The target was a nuclear transport factor 2 family protein from Streptomycetaceae.

Target sequence: MGMDQVALEAALHDAEQRLQAAVRSGDAQALDLLLDDRVIYTGPDGSTMTKEEDLGAHRSRTLAVEVFDQQDLHVTVVDSTGITRVLAGLEGTAGGHPFKARLRYTRTWIHADGTWRVLAAHASAVPDLG

Starting minibinder sequence: LGFFYTIVRLYRSGEIPLPLFRNLLVIFQVFDGPTKVEKEYADRITQAIRDGDRAKLDETADEYIAYAEANS

A model of the two together, with the target as the first chain:
């Protein structure tokens, strides 16, 4: 017996917010709990990173995201599959040097054992027209 | 020295792996308005990556580091 649709959607929304908070705080332990061990992240250039590579970057503090400004969010749940689509403005440092970006993430989540975990993610760059 | 120099140094020192370096190159090129010299080196690095030519990638990165340090 699973949770009903509304409860699953609310839980996914909450999981997305916890993921964003973990990214902003560099909380690799929280990220570890939110990422399925099989996760593959595809970056804006089409290259991929495994869970270990992603967590390694956060643990080393080589990449720090200090601002994650959610500008848009869409949540979809179909059975045990969830999709979050997030538009965000980012600010942070890489090797201590500041950067800014605006990325659109599509994350595919799986619900198992009472929790949502990310199974796949992709980011695209969305430049400002400024 | 700016963002491009920093990420090239991080890649060459082994502090970031190639996939992360590639991601940061896109962020640099889209959001950080590279200088003419930076664009030329970023294009050469990008081409070496497309070609799968790790030796050329690393050589070009070292060439840029030397140039940037000499001109900073």
């Amino acid at each position: 017996m699973g949770m009903d649709q509304v409860a699953l959607e609310a839980a996914l929304h909450d999981a997305e917010q916890r993921l964003q908070a973990a990214v902003r705080s560099g909380d690799a332990q929280a990220l570890d709990l939110l990422l399925d061990d099989r996760v593959i992240y595809t970056g804006p250039d089409g290259s991929t990173m495994t869970k270990e590579e992603d967590l390694g970057a956060h643990r080393s503090r080589t990449l720090a995201v200090e601002v994650f400004d959610q500008q848009d969010l869409h949540v979809t749940v179909v059975d045990s599959t969830g999709i979050t689509r997030v538009l965000a403005g980012l600010e942070g440092t890489a090797g201590g040097h500041p950067f800014k970006a605006r990325l659109r993430y599509t994350r595919t989540w799986i619900h198992a054992d009472g929790t949502w975990r990310v199974l796949a993610a992709h980011a695209s760059a969305v430049p400002d027209l400024g | 020295l700016g963002f491009f120099y920093t990420i090239v140094r991080l890649y060459r020192s082994g502090e970031i792996p190639l996939p992360l370096f590639r991601n940061l190159l896109v962020i640099f090129q889209v959001f950080d308005g590279p200088t003419k010299v930076e664009k030329e080196y970023a294009d050469r690095i990008t081409q070496a990556i497309r070609d799968g030519d790790r030796a050329k990638l690393d050589e070009t990165a070292d060439e840029y580091i030397a140039y940037a340090e000499a001109n900073s």

All structures and binding effects described here were computed rather than measured, and would need to be confirmed by experiment.

## Mutant 1: F31I

Compared with the starting design, F31I was predicted to bind far worse. Phe31, in helix 2 of the binder, had rested against target Ala101, Arg102, Ala125, Val126 and Pro127, whereas the mutant could not be placed reliably on the target. The shorter, branched isoleucine probably could not cover the surface spanned by the flat ring.

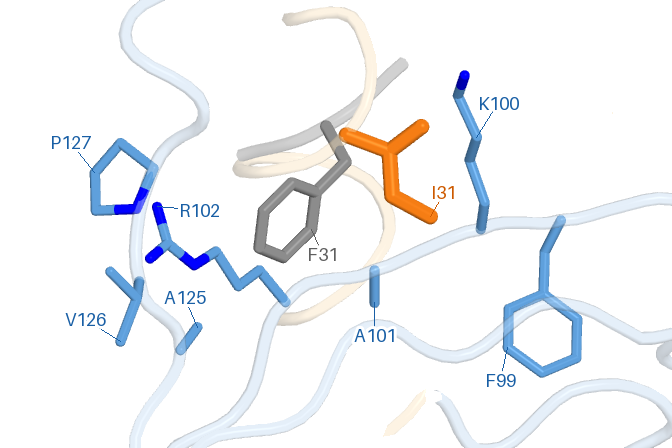
F31I near target Ala101, Arg102 and Pro127, with the old side chain in gray, the new one in orange and target residues in blue. Throughout, dashed lines are the polar contacts of just the one model drawn; the text goes by what most predictions agree on, which may be fewer bonds.

## Mutant 2: L1K and I27V

The predicted outcome of L1K with I27V was a severely destabilized complex. Binder Leu1, at the N-terminus, had only grazed target His97, while Ile27 in helix 2 had packed against target Ala101. No dependable binding mode emerged for the mutant. Shortening residue 27 may have left a gap, but that effect could not be separated from the added charge.

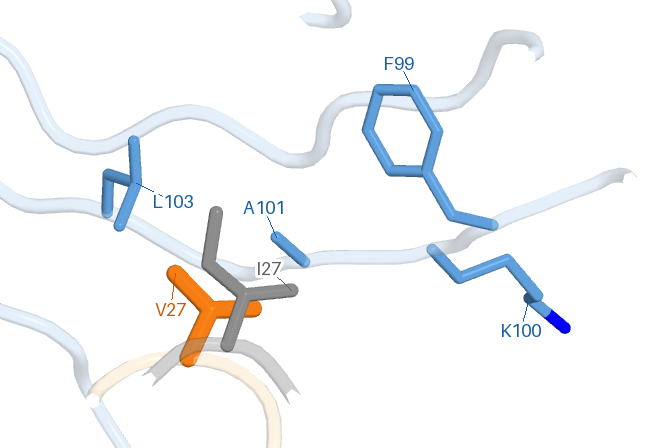
I27V beside target Phe99, Ala101 and Leu103.

## Mutant 3: L10K

With L10K in the binder, the complex was expected to be much less stable. Leu10, in helix 1, had lain against target Thr62 and Gly95, and without it the binder's placement became uncertain. Neither target residue offers a countercharge, so lysine may have been costly to remove from water there.

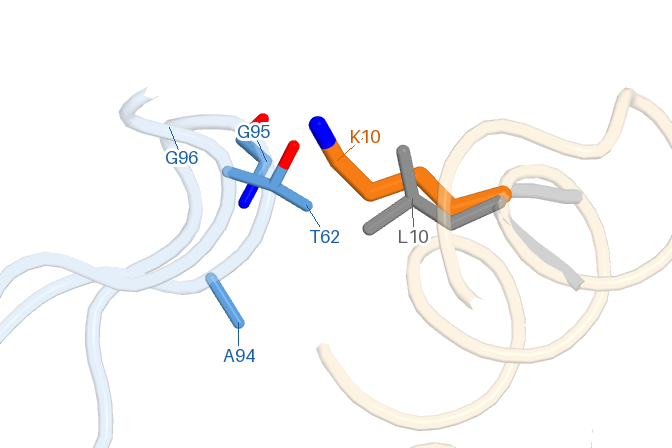
L10K, laid onto the earlier design's pose, near target Thr62 and Gly95.

## Mutant 4: N23Q

Relative to the starting design, N23Q was predicted to bind better. Asn23, in binder helix 2, had contacted target Pro44 and hydrogen-bonded to target Ser47. Glutamine kept both interactions and also reached target Gly43, which suggests that its extra methylene improved the fit while preserving a neutral amide. This mutant became the best design so far.

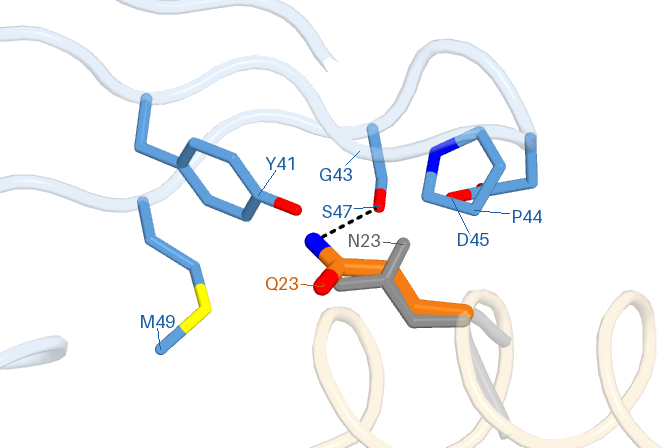
N23Q beside target Gly43, Pro44 and Ser47.

## Mutant 5: L10S and F31Y

Together, L10S and F31Y greatly destabilized the modelled complex. Binder Leu10 had covered target Thr62 and Gly95, and binder Phe31 the patch around target Ala101 and Pro127, but the mutant had no well-defined bound position. Serine removed nonpolar surface and tyrosine added a hydroxyl to a packed ring; either could have been responsible.

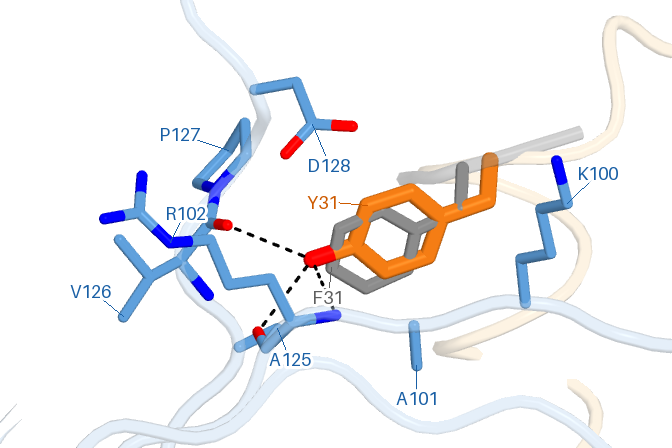
F31Y near target Ala101, Arg102, Pro127 and Asp128.

## Mutant 6: F3N, Q23E and L24V

A binder carrying F3N, Q23E and L24V was expected to form a far less stable complex. Phe3, in helix 1, had contacted target Ala94, His97 and Phe99, with a backbone hydrogen bond to His97. In helix 2, Gln23 had bonded to target Ser47 and Leu24 had brushed target Leu63. The new contacts could not be assigned with confidence. Loss of the ring and a new negative charge near target Asp45 were both plausible causes, although neither was isolated.

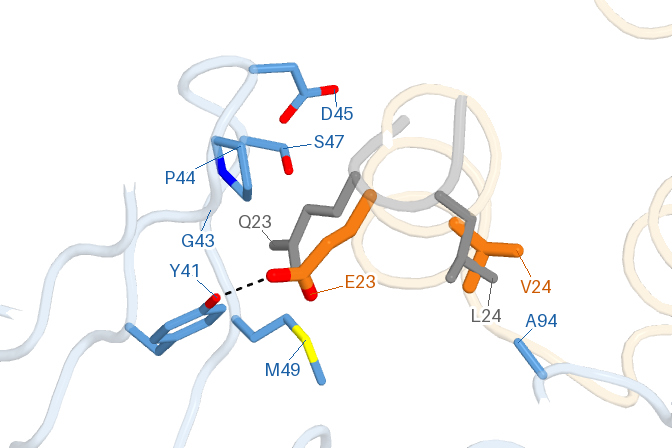
Q23E and L24V with target Gly43, Pro44, Asp45, Ser47 and Met49.

## Mutant 7: G2F and L24W

Against the best design so far, G2F with L24W was computed to be far worse. Binder Gly2, in the N-terminal loop, and Leu24 had made only marginal contact with target His97 and Leu63, respectively. The mutant yielded no convincing complex, perhaps because one or both sites lacked room for an aromatic side chain.

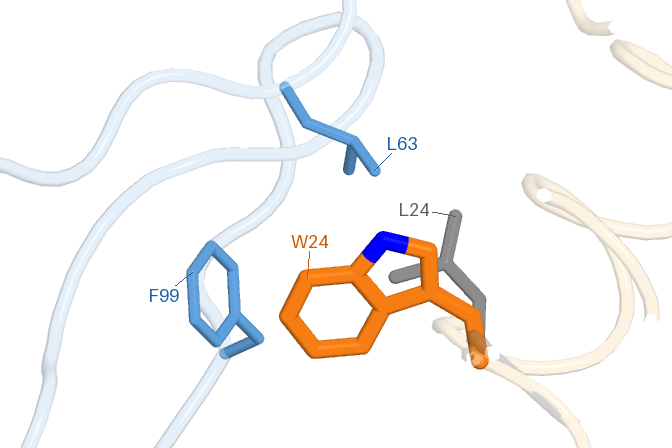
L24W near target Leu63 and Phe99.

## Mutant 8: F31W

The computed effect of F31W was a large loss of complex stability. The packing of binder Phe31 against target Ala101, Arg102 and Ala125 to Pro127 gave way to an uncertain arrangement. Aromatic character alone was apparently insufficient, and the larger indole may not have fitted this patch.

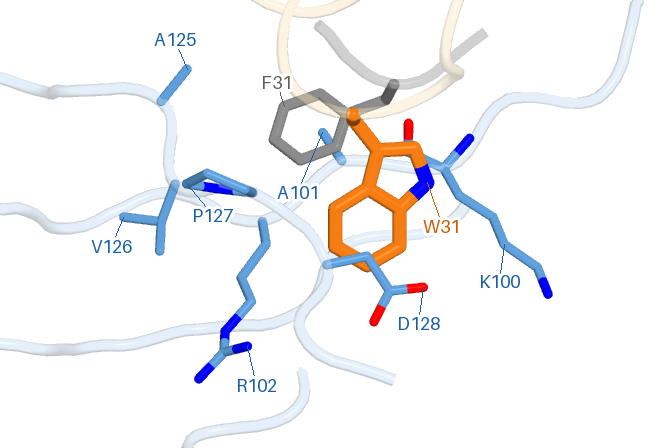
F31W beside target Ala101, Arg102, Val126 and Pro127.

## Mutant 9: F31N

With F31N, the complex was expected to be about as stable as before. Binder Asn31 exchanged the ring's packing for a hydrogen bond to the backbone of target Asp128, and the binder shifted. Its Leu10 gained contact with target His97, and its Leu20 with target Thr62 and Leu63. Meanwhile, the backbone hydrogen bonds linking binder Phe3 to target His97 and binder Pro19 to target Ser47 disappeared, and binder Thr6 left target Gly95. The rearrangement seemingly compensated for the missing ring but offered no advantage, so Phe31 was retained.

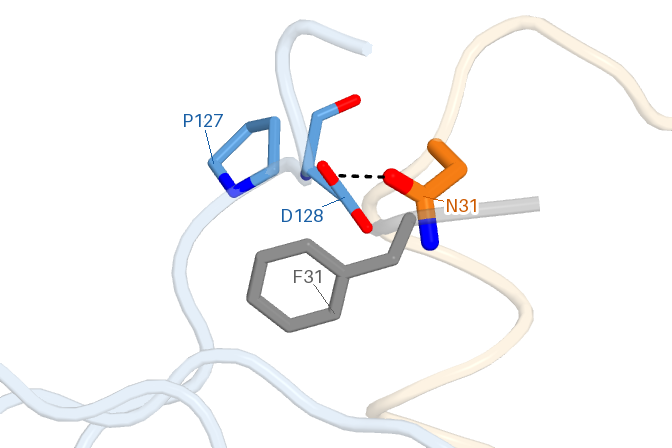
F31N, with the old binder laid onto the new pose, beside target Pro127 and Asp128.

## Mutant 10: F31M

F31M was predicted to bind far worse than the best design so far. Whereas binder Phe31 had bridged target Ala101 and Pro127, methionine supported no reliable binding mode. Its flexible chain presumably supplied neither the ring's flat surface nor the hydrogen bond available to asparagine.

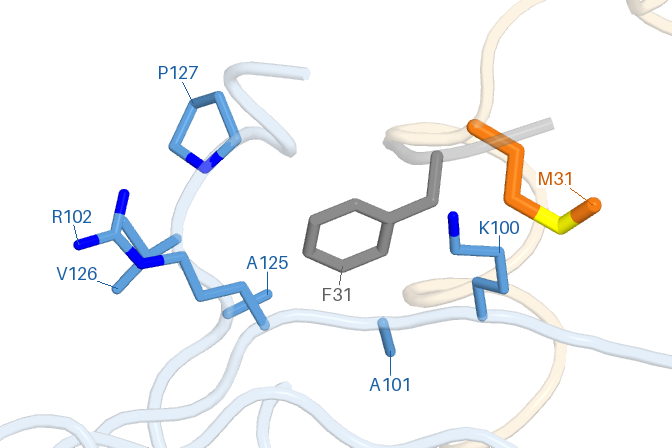
F31M near target Ala101, Arg102, Ala125 and Pro127.

## Mutant 11: T6V, P19V and T60I

The combination of T6V, P19V and T60I stabilized the modelled complex. In binder helix 1, Thr6 had touched target Gly95 and His97, and Val6 kept the His97 contact. In helix 2, Val19 packed against target Met49, replacing the backbone hydrogen bond between Pro19 and target Ser47. Residue 60, in helix 4, made no lasting target contact before or after.

Elsewhere, binder Leu20 and Leu24 engaged target Met49 and Leu63, respectively, while binder Phe3 lost its hydrogen bond to target His97 and binder Arg22 its packing against target Ser47. Broader nonpolar contact may have outweighed these losses, although no single substitution could be credited. All three were carried forward alongside N23Q.

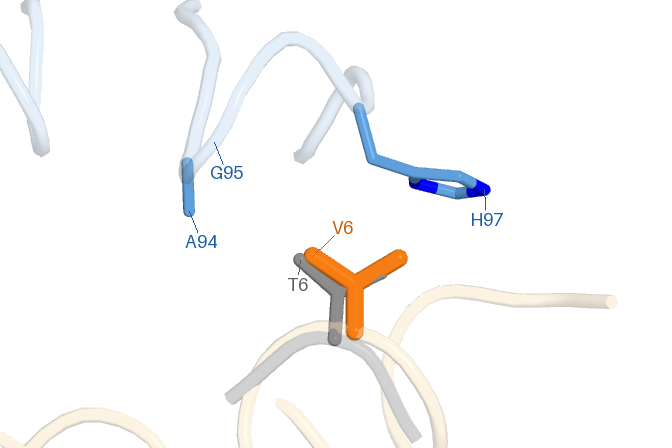
T6V beside target Ala94, Gly95 and His97.

## Mutant 12: I7P

Once the binder acquired I7P, the complex was predicted to be much less stable. Ile7 had only skimmed target Ala94, and Pro7 made no persistent contact. Binder Leu10, Leu20 and Leu24 separated from target Gly95, Met49 and Leu63, respectively. New contacts from binder Ile27, Val30 and Phe31 to target Pro44, Val126 and Asp128 did not compensate. Proline lacks the amide hydrogen used in helical bonding, so it probably distorted helix 1.

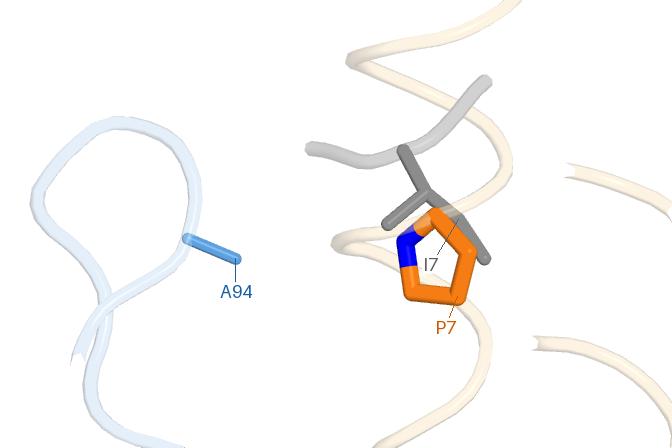
I7P near target Ala94.

## Mutant 13: V6K

Compared with the best design so far, V6K was predicted to bind worse. Binder Val6 had rested on target His97; Lys6 kept that contact, added target Gly95 and hydrogen-bonded to its backbone. The contacts therefore did not explain the decline, although partial burial of a charge may have cost more than the bond returned.

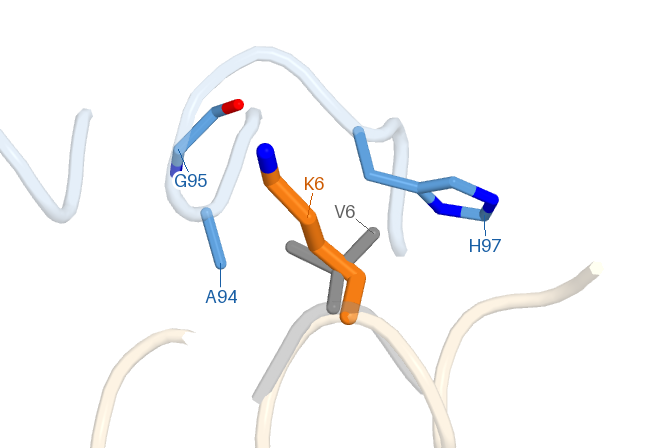
V6K with target Ala94, Gly95 and His97.

## Mutant 14: G2S

G2S left the computed stability of the complex essentially unchanged. Like glycine, serine in this binder loop scarcely reached target His97, consistent with a peripheral position. Binder Leu20 lost contact with target Met49 at no evident cost, and the substitution was not kept.

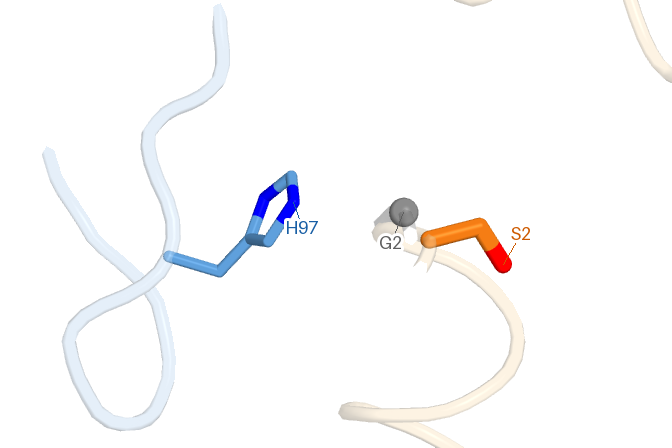
G2S near target His97.

## Mutant 15: L24A

A binder bearing L24A was expected to form about as stable a complex as before. Ala24 gave up the leucine's contact with target Leu63, but binder Ile16 and Leu20 now met that residue, and Leu20 also reached target Ala57. These neighbours appeared to make up for the smaller side chain. Leu24 remained in the best design so far.

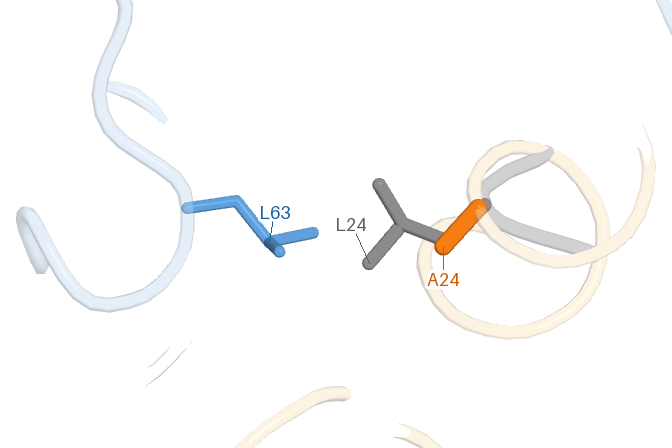
L24A beside target Leu63.

## Mutant 16: F3L and V26Y

F3L with V26Y was predicted to bind better than the best design so far. In binder helix 1, Phe3 had lain against target Phe99, whereas Leu3 met target His97. In helix 2, Tyr26 preserved the valine's contacts with target Pro44 and Asp45. Binder Gln23 gained a hydrogen bond to the backbone of target Ser47 and ceded its contact with target Pro44 to binder Ile27, while binder Val30 left target Ala125.

Aromatic rings often pack well against proline, which may have favored tyrosine, but leucine could equally have helped the helices settle. Both substitutions were carried forward.

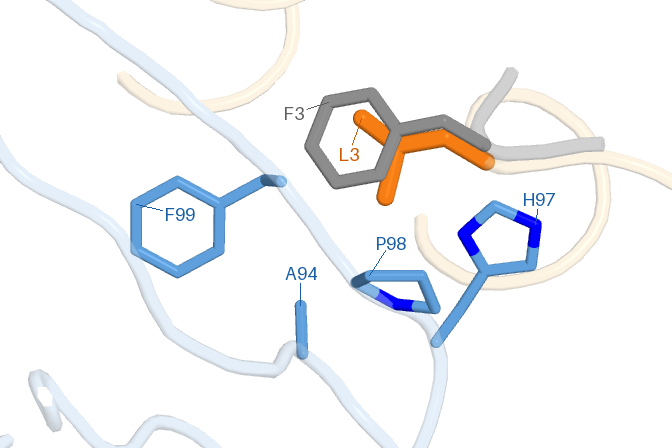
F3L near target Ala94, His97, Pro98 and Phe99.

## Mutant 17: P17L

The predicted outcome of P17L was little change in complex stability. Pro17, in the binder loop preceding helix 2, had made no sustained target contact, whereas Leu17 reached target Glu53. A nonpolar side chain probably gained little against a charged partner, and the substitution was not adopted.

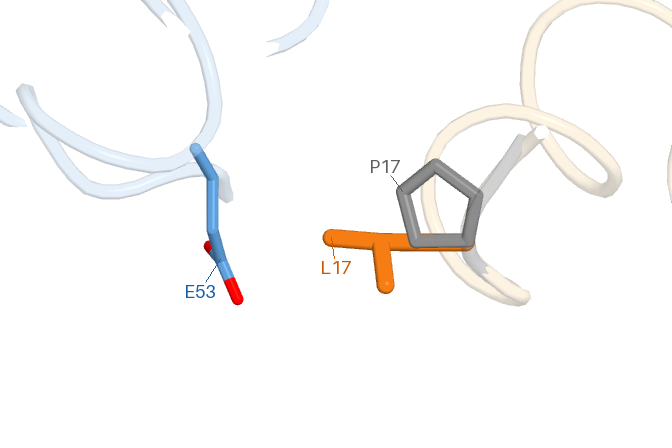
P17L beside target Glu53.

## Mutant 18: P17L and Y64F

With both P17L and Y64F, the complex was again expected to be about as stable as before. Binder Leu17 once more met target Glu53, while residue 64, in helix 4, had no steady contact with the target in either form. Binder Ile27 lost its contact with target Pro44. Comparison with P17L alone suggested that Y64F added little, and neither was retained.

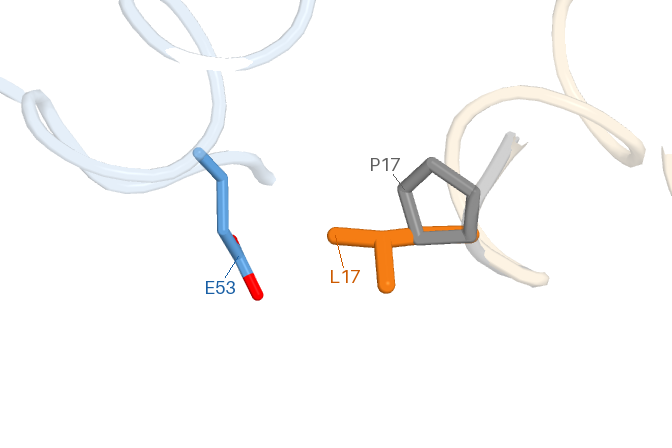
P17L in the double mutant, with target Glu53.

## The resulting design and the target's preferences

Mutant 16 was the best design overall, carrying F3L, T6V, P19V, N23Q, V26Y and T60I. It was predicted to bind far better than the starting design, with a confidently modelled interface.

Final sequence: LGLFYVIVRLYRSGEIPLVLFRQLLYIFQVFDGPTKVEKEYADRITQAIRDGDRAKLDEIADEYIAYAEANS

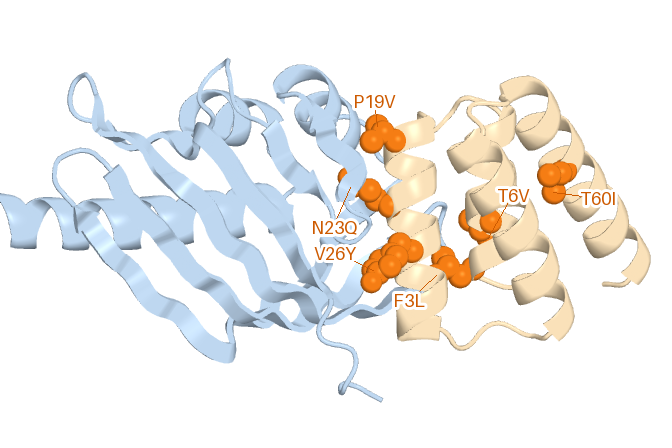
The whole final complex, with the target in pale blue, the binder in pale orange and side chains that differ from the start as orange spheres.

The predictions favored a largely nonpolar face formed by two binder helices. On helix 1, aliphatic side chains at positions 3, 6 and 10 covered target His97, Gly95 and Thr62, assisted by Ile16 in the following loop. On helix 2, Val19 and Leu20 met target Met49, while Tyr26, Ile27 and Val30 extended the packing across target Pro44, Ala101 and Pro127. Phenylalanine suited binder position 31, against target Ala101, Arg102 and Ala125 to Pro127; of the replacements tried, only asparagine matched it, in a shifted arrangement. The polar contacts came from the neutral amide of binder Gln23, bonded to target Ser47, and from binder Arg22, which formed a salt bridge with target Asp45 but was never varied.

The predictions disfavored lysine at binder positions 6 and 10, proline at 7, and isoleucine, methionine or tryptophan at 31. Serine at 2, leucine at 17 and alanine at 24 were tolerated without benefit. Among the retained substitutions, only N23Q was tested alone, so the others are best regarded as favorable in combination.